The starting design is a 115-residue nanobody against the Streptomyces UPF0434 protein GCM10010515_62090.

Target sequence: MNPDDPLLRILACPLDKGPLHLLAEEPGGGDALYNPRLRRRYPIVDGIPQLLPSSGEQVTEEEHEELLSRLSADGDPGAPRRGPRTPGATGA

Starting nanobody: QVQLQESGGGLVQAGGSLRLSCAVSGITSNDYIIYWYRQAPGKQRELVAIIYDDGDTNYADSAKGRFTISRDNTKNTVYLQMDNLKPEDTAVYYCNALDEYGQYWGQGTQVTVSS

Predicted complex (target, then binder):
Amino acid sequence: MNPDDPLLRILACPLDKGPLHLLAEEPGGGDALYNPRLRRRYPIVDGIPQLLPSSGEQVTEEEHEELLSRLSADGDPGAPRRGPRTPGATGA
Amino acid sequence: QVQLQESGGGLVQAGGSLRLSCAVSGITSNDYIIYWYRQAPGKQRELVAIIYDDGDTNYADSAKGRFTISRDNTKNTVYLQMDNLKPEDTAVYYCNALDEYGQYWGQGTQVTVSS
């Protein structure tokens, strides 16, 4: 699935209704959609996002951190912030 | 067996309205999602609207403000109300149902909008 696909702007997580992020070419094949807030991954099967709550998989903390790094590096629309300065940086 | 039947397509002049229906049989609970897709000749299939199992909705930018997806669980039917139709809305419209067992397609219904 193309990371610039307009589909990404309209899909929402079935649990928190927030944005989902494309994970292209996952291990084991196919694309997936990721909710970094709840750490849940939803498969895309035959081009159709599987957005039932029961279709989601919880990811481990280690996998979550890897996915955040990938999403920030790819510049995915709606990706978690790549790290604007932390709030504490404003005070020195 | 799960079957989806689209209906309500046809020829309409620009600015007109149509209501598409997707009748779902073979799913005994309301725990399914309906996606409306469309495909125009020579173009890739695109998502138009979603109605989730809890009744929430999402729309493609091309559909916002003009299209409304709704569901009637007593009839197991999902509707796509299309208002202010434009020639670029001309396509075959398909519904896809997703439940815990899989996904299912209807046969499609043709919508043609004349200028």

Numbering is sequential along each chain, not by an antibody scheme. Structures are predicted, and every binding outcome is a computed judgment of the modelled interface, with nothing measured.

Binder Y35, Y37, Q103 and W105 surround target I48, while binder I33, Y52, D53 and L98 cover target Q50 to L52. Binder L47 and N58 lie against target I10. Salt bridges join binder D54 and D56 to target K17, and binder D61 to target R9. Each step mutates the template, the best design so far.

## Step 1: D99K

D99, in CDR3, only grazes target L52. For the D99K variant, binding probably deteriorates. Lysine makes the same faint contact, but binder D53 leaves target L52, so the charge reversal may act indirectly.

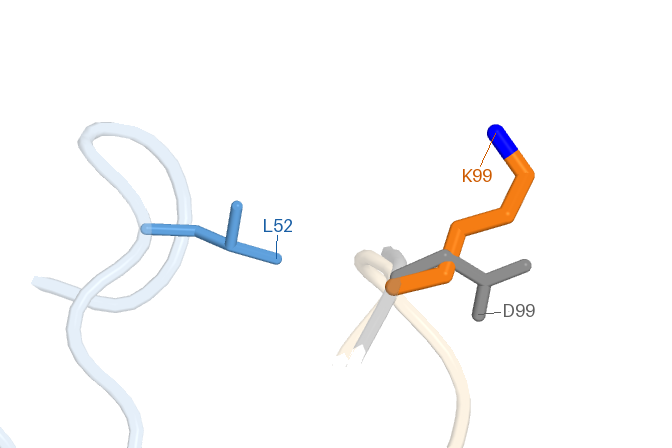
D99K beside target L52, with the old side chain gray, the new one orange and target residues blue. The close-ups each come from a single predicted structure, whose polar contacts are dashed; the discussion ignores those that don't recur across predictions.

## Step 2: N58E

N58, in CDR2, rests on target I10. With N58E, the binder is predicted to hold the target far less firmly. No reliable pose emerges, perhaps because a longer, charged side chain suits this hydrophobic spot poorly.

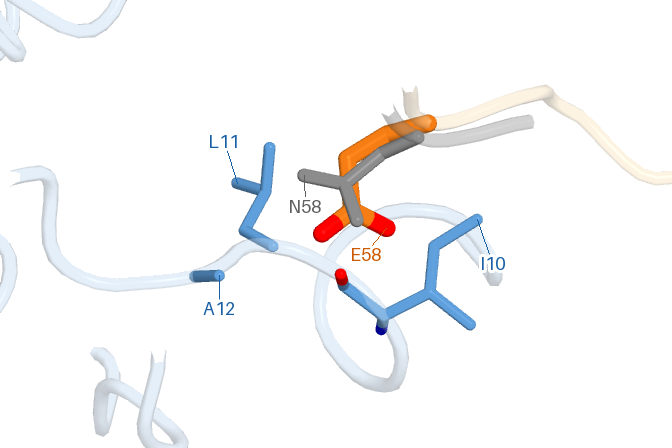
N58E with target I10, L11 and A12.

## Step 3: D31K+Y35L+D99E

D31 (CDR1) and D99 skim target L52. Y35 (CDR1) packs against target I48 and hydrogen-bonds to the P49 backbone. The combination is expected to weaken binding sharply. The complex cannot be placed confidently, and no single mutation can be blamed.

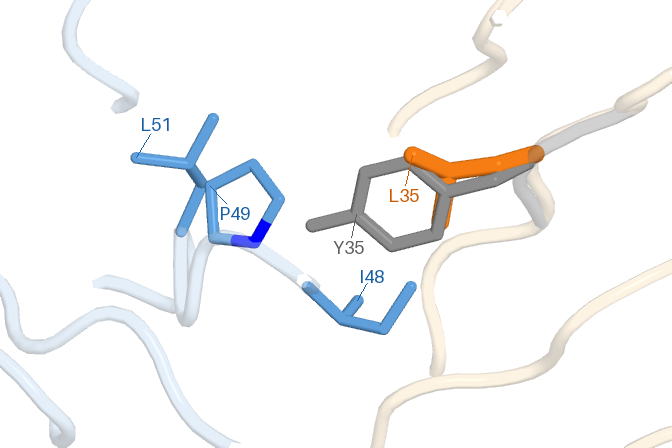
Y35L laid onto the template's pose, near target I48, P49 and L51.

## Step 4: Y52V+D54Y+N58F

In CDR2, Y52 hydrogen-bonds to the target's A12 backbone and touches L51, D54 pairs with target K17, and N58 meets target I10. Here the prediction is much worse binding. The pose is uncertain, plausibly because the side chains behind two polar links go at once.

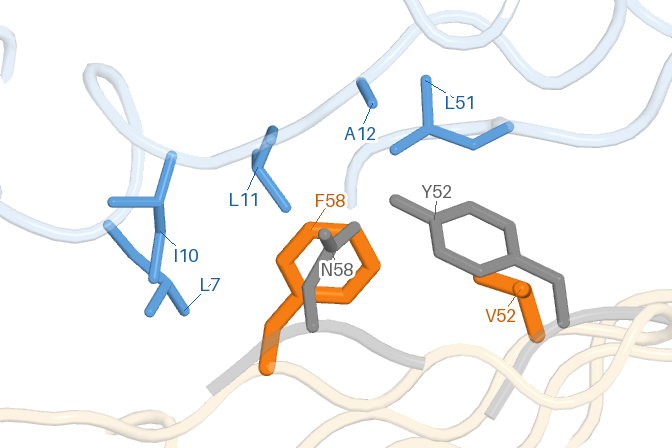
N58F and Y52V with target L7, I10, L11, A12 and L51.

## Step 5: Y35V

This mutation shortens the residue that contacts target I48 and P49. Through Y35V, predicted affinity falls steeply. No dependable pose remains, and valine is probably too short to reach either residue.

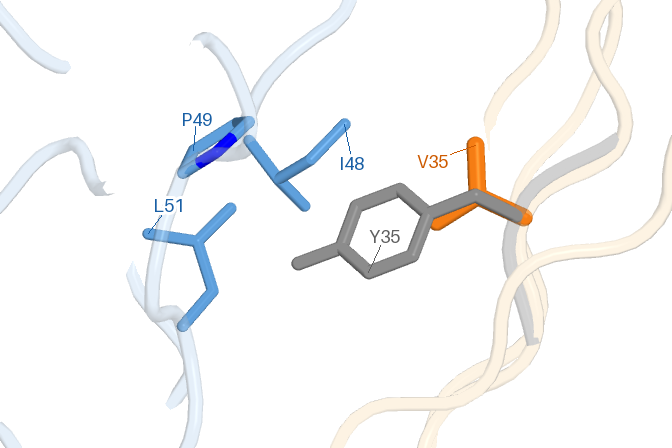
Y35V laid onto the template's pose, near target I48, P49 and L51.

## Step 6: D31Y+Y35R+Y59P

D31 brushes target L52, Y35 sits on target I48, and Y59 (CDR2) brushes target I10. For this variant, binding probably deteriorates severely. The model finds no convincing arrangement. A charge beside target I48 or a proline distorting the binder's backbone could each be responsible.

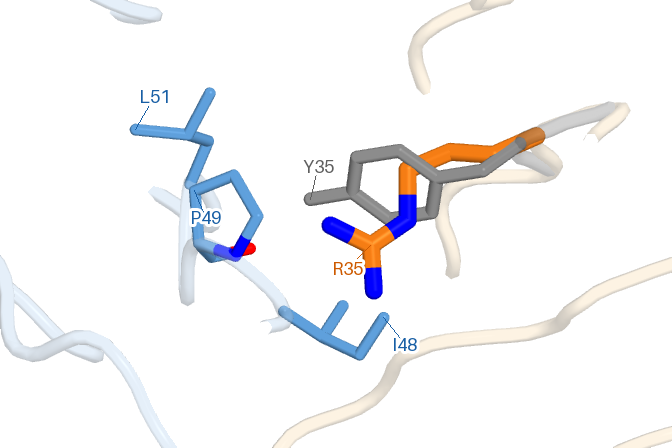
Y35R laid onto the template's pose, near target I48, P49 and L51.

## Step 7: Y35L+I50W+Y52K

Y35 and Y52 both hydrogen-bond to target backbone, while I50 (CDR2) lightly touches target I10 and L11. With these mutations, the modelled binder holds on far less firmly. Its placement is unresolved; lost hydrogen bonds, added bulk and a new charge are all possible causes.

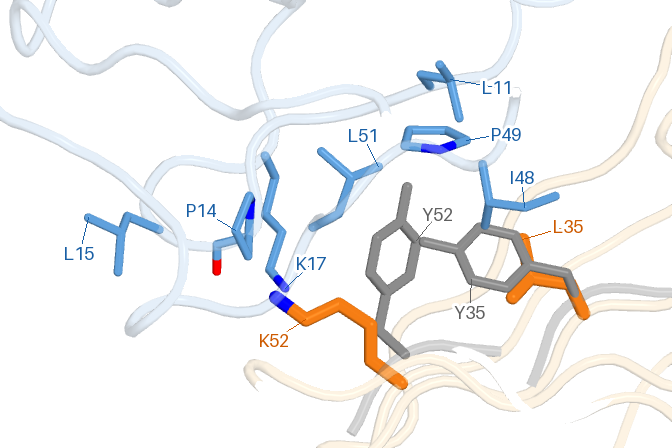
Y52K and Y35L laid onto the template's pose, near target L11, P14, K17, I48, P49 and L51.

## Step 8: Y35N

A small amide replaces the ring lying on target I48 and bonded to P49. Y35N is expected to weaken binding. Asparagine scarcely reaches I48, and binder L98 trades target L52 for I48, apparently without making up the lost packing.

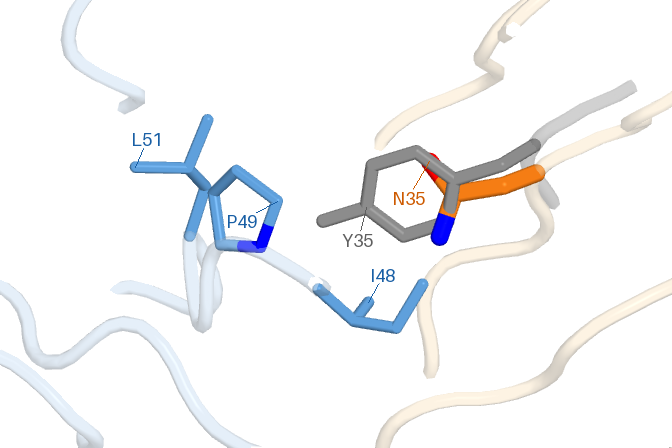
Y35N with target I48, P49 and L51.

## Step 9: Q103K

Q103, in CDR3, hydrogen-bonds to the target's V45 backbone and leans on I48. The Q103K variant is predicted to bind much worse. With no trustworthy pose, the reason is a guess: lysine may reproduce the amide's hydrogen bond poorly while bringing charge close to I48.

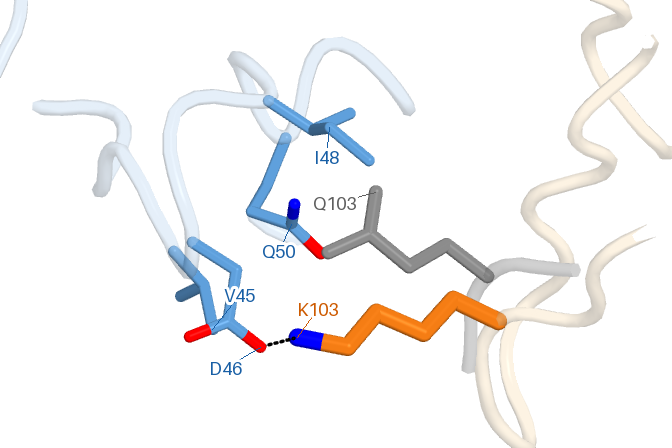
Q103K with target V45, D46, I48 and Q50.

## Step 10: D56Y

D56, in CDR2, lies against target K17 and forms a salt bridge with it. Through D56Y, computed affinity rises. Tyrosine still packs on K17, and binder Y52 gains packing with target A12 and P14. Broader nonpolar contact seems to outweigh the lost bridge, especially with binder D54 still supplying one. D56Y enters the template.

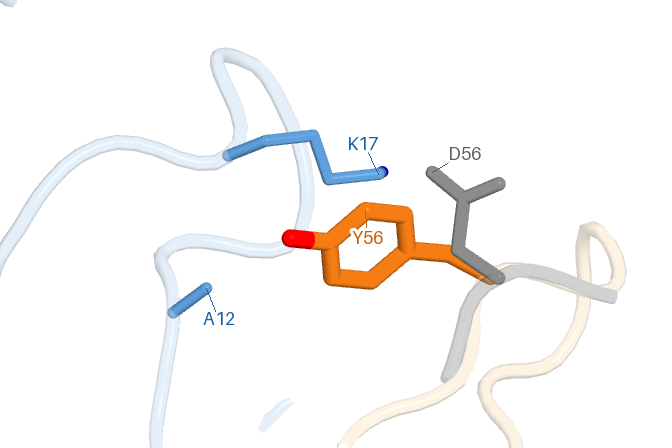
D56Y with target A12 and K17.

## Step 11: D54E+N96S+D99S

D54 pairs with target K17, while N96 (CDR3) and D99 graze target I48 and L52 respectively. For this variant, binding probably deteriorates greatly. E54 keeps the bridge and S99 the faint touch, but S96 has no stable contact. Binder D53 also leaves target L52, and Q103 loses its bond to target V45, suggesting a wider loosening.

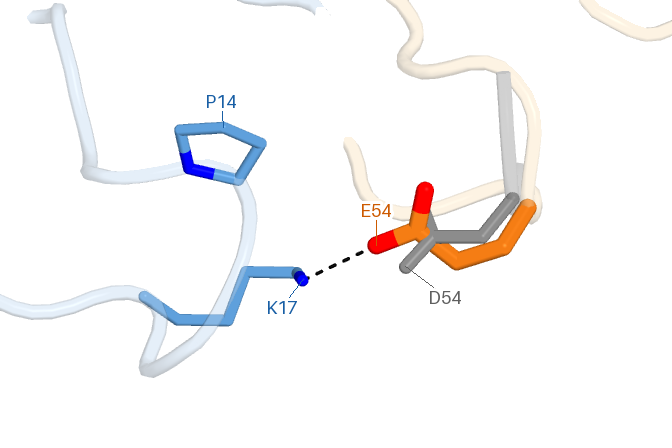
D54E with target P14 and K17.

## Step 12: Y35V

Valine again replaces the tyrosine contacting target I48 and P49, now alongside Y56. With Y35V, the predicted hold is far weaker. V35 makes no lasting contact, binder Y52 loses packing on target A12, and L98 leaves target L52. The gap seems to unsettle other parts of the interface.

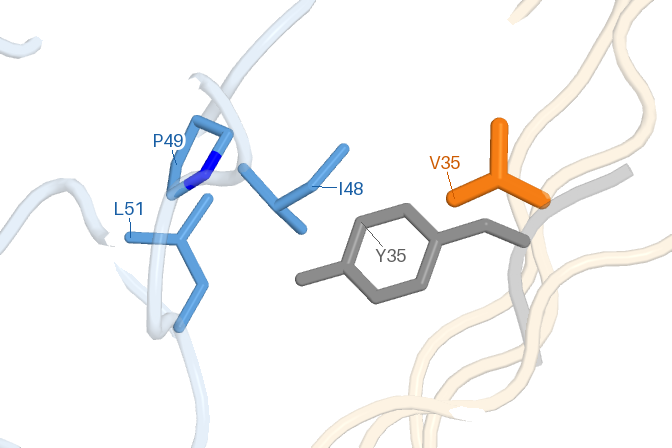
Y35V with target I48, P49 and L51.

## Step 13: L98G

L98, in CDR3, packs against target Q50 and L52. L98G is expected to leave binding about as it is. Glycine hardly touches L52, and binder Y52 loses packing on target A12, so these contacts apparently contribute little. The template keeps L98.

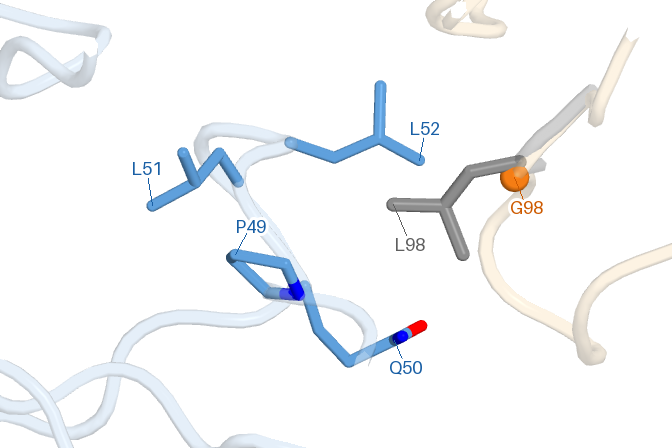
L98G with target P49, Q50, L51 and L52.

## Step 14: L98N

The same leucine, on target Q50 and L52, becomes asparagine. This variant is predicted to bind better. N98 packs on Q50 and hydrogen-bonds to it, although binder Y52 again loses packing on target A12. An amide probably suits the glutamine better than a hydrocarbon does. L98N joins the template.

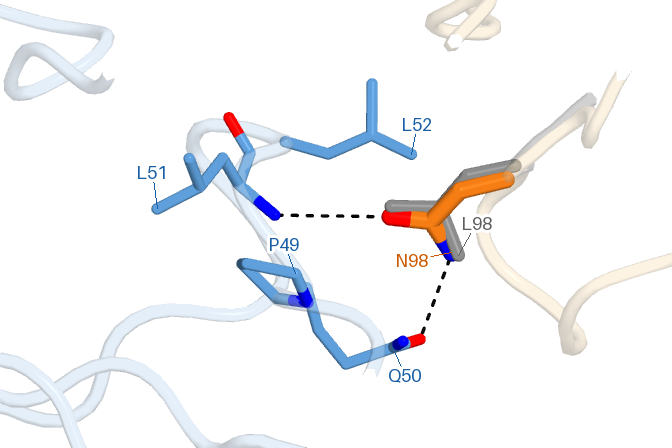
L98N with target P49, Q50, L51 and L52.

## Step 15: D31Y+Y35F+N58G

D31 skims target L52. In this template, Y35 packs on target I48 and P49, N58 packs on target I10, and they hydrogen-bond to the P49 and I10 backbones respectively. Through these mutations, modelled affinity rises.

Y31 spreads over target L52, P53 and S54, hydrogen-bonding to S54's side chain and backbone. F35 keeps the packing without the hydrogen bond, and G58 only brushes I10. Binder Y56 gains target A12, while N98 loses packing on target Q50. Y31's new contacts are a plausible cause, but no variant isolates them. All three mutations carry forward.

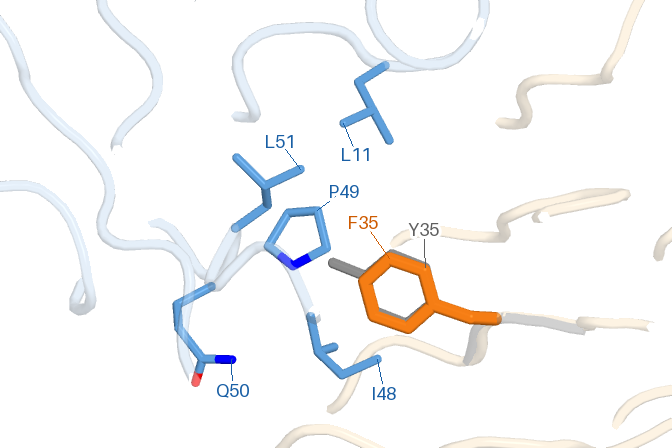
Y35F with target L11, I48, P49, Q50 and L51.

## Step 16: Y52F

Y52 packs on target P14 and L51 and hydrogen-bonds to the A12 backbone. For Y52F, binding probably deteriorates sharply. The ring keeps its packing, but the hydrogen bond disappears and binder Y31 loses all contact with target S54. The hydroxyl likely helps fix the whole pose.

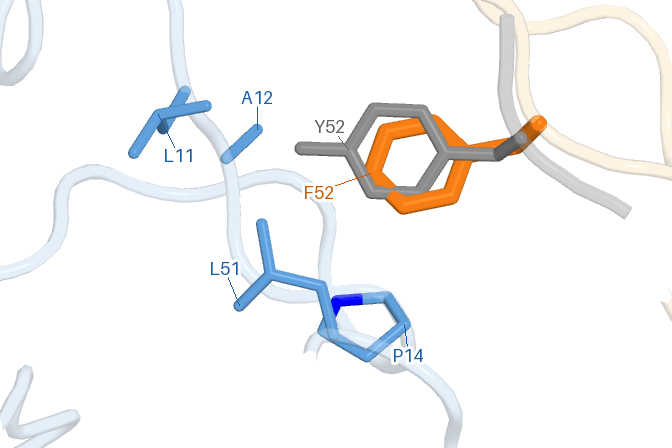
Y52F with target L11, A12, P14 and L51.

## Step 17: F35L

F35 lies on target I48 and P49. With F35L, the binder is predicted to hold about as firmly. Leucine keeps only P49, and binder N98 swaps its hydrogen bond to target Q50 for packing. A sizeable hydrophobic side chain seems sufficient in this background. The template retains F35.

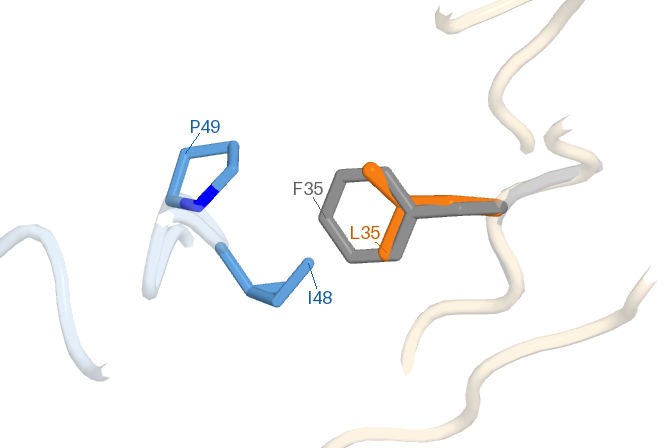
F35L with target I48 and P49.

## Step 18: Y52R+D54E+N98L

Y52 bonds to the target's A12 backbone, D54 pairs with target K17, and N98 bonds to target Q50. The combination is expected to weaken binding greatly. No credible pose results. Losing Y52 could suffice, given step 16, though the effects are not separated.

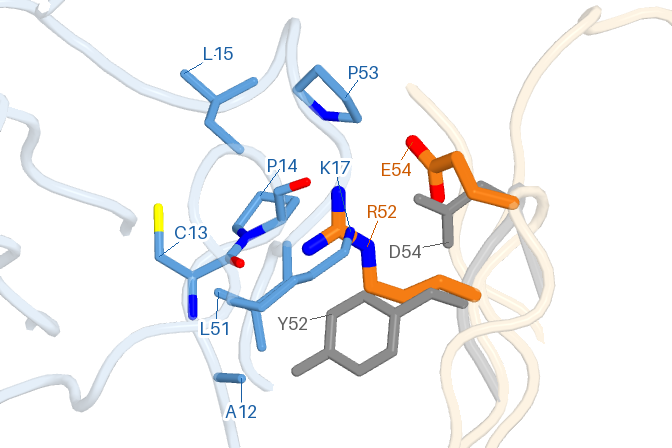
Y52R and D54E laid onto the template's pose, near target A12, P14, K17, L51 and P53.

## The final design

The best design is the step 15 template, carrying D31Y+Y35F+D56Y+N58G+L98N. It is predicted to bind far better than the start, with a confidently modelled interface.

Final sequence: QVQLQESGGGLVQAGGSLRLSCAVSGITSNYYIIFWYRQAPGKQRELVAIIYDDGYTGYADSAKGRFTISRDNTKNTVYLQMDNLKPEDTAVYYCNANDEYGQYWGQGTQVTVSS

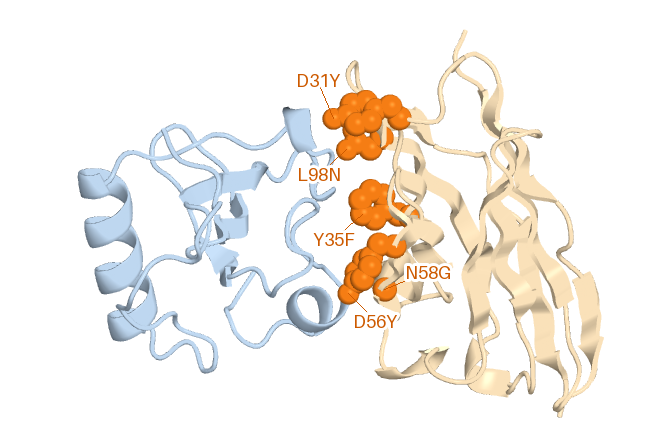
The whole final complex, with the target pale blue, the binder pale orange and side chains that differ from the start as orange spheres.

## What this target wants

The predictions favor hydrophobic cover for target I48 and P49, supplied by binder F35, Y37 and W105. Position 35 accepts tyrosine or phenylalanine, and leucine in the final background, whereas valine and asparagine are disfavored. Binder I33, L47 and I50 cover further hydrophobic spots at target L51, L52, L7, I10 and L11, though their importance is not tested separately.

The predictions also favor specific polar links: binder Y52 to the target's A12 backbone, Q103 to its V45 backbone, and N98 to its Q50. Target K17 is best served by binder D54 together with an aromatic Y56. Binder Y31 extends the interface to target S54, though its benefit appears only alongside F35 and G58.

The changes to avoid, by these predictions, are removing the hydroxyl at binder 52, placing glutamate at 58, and placing lysine at 99 or 103.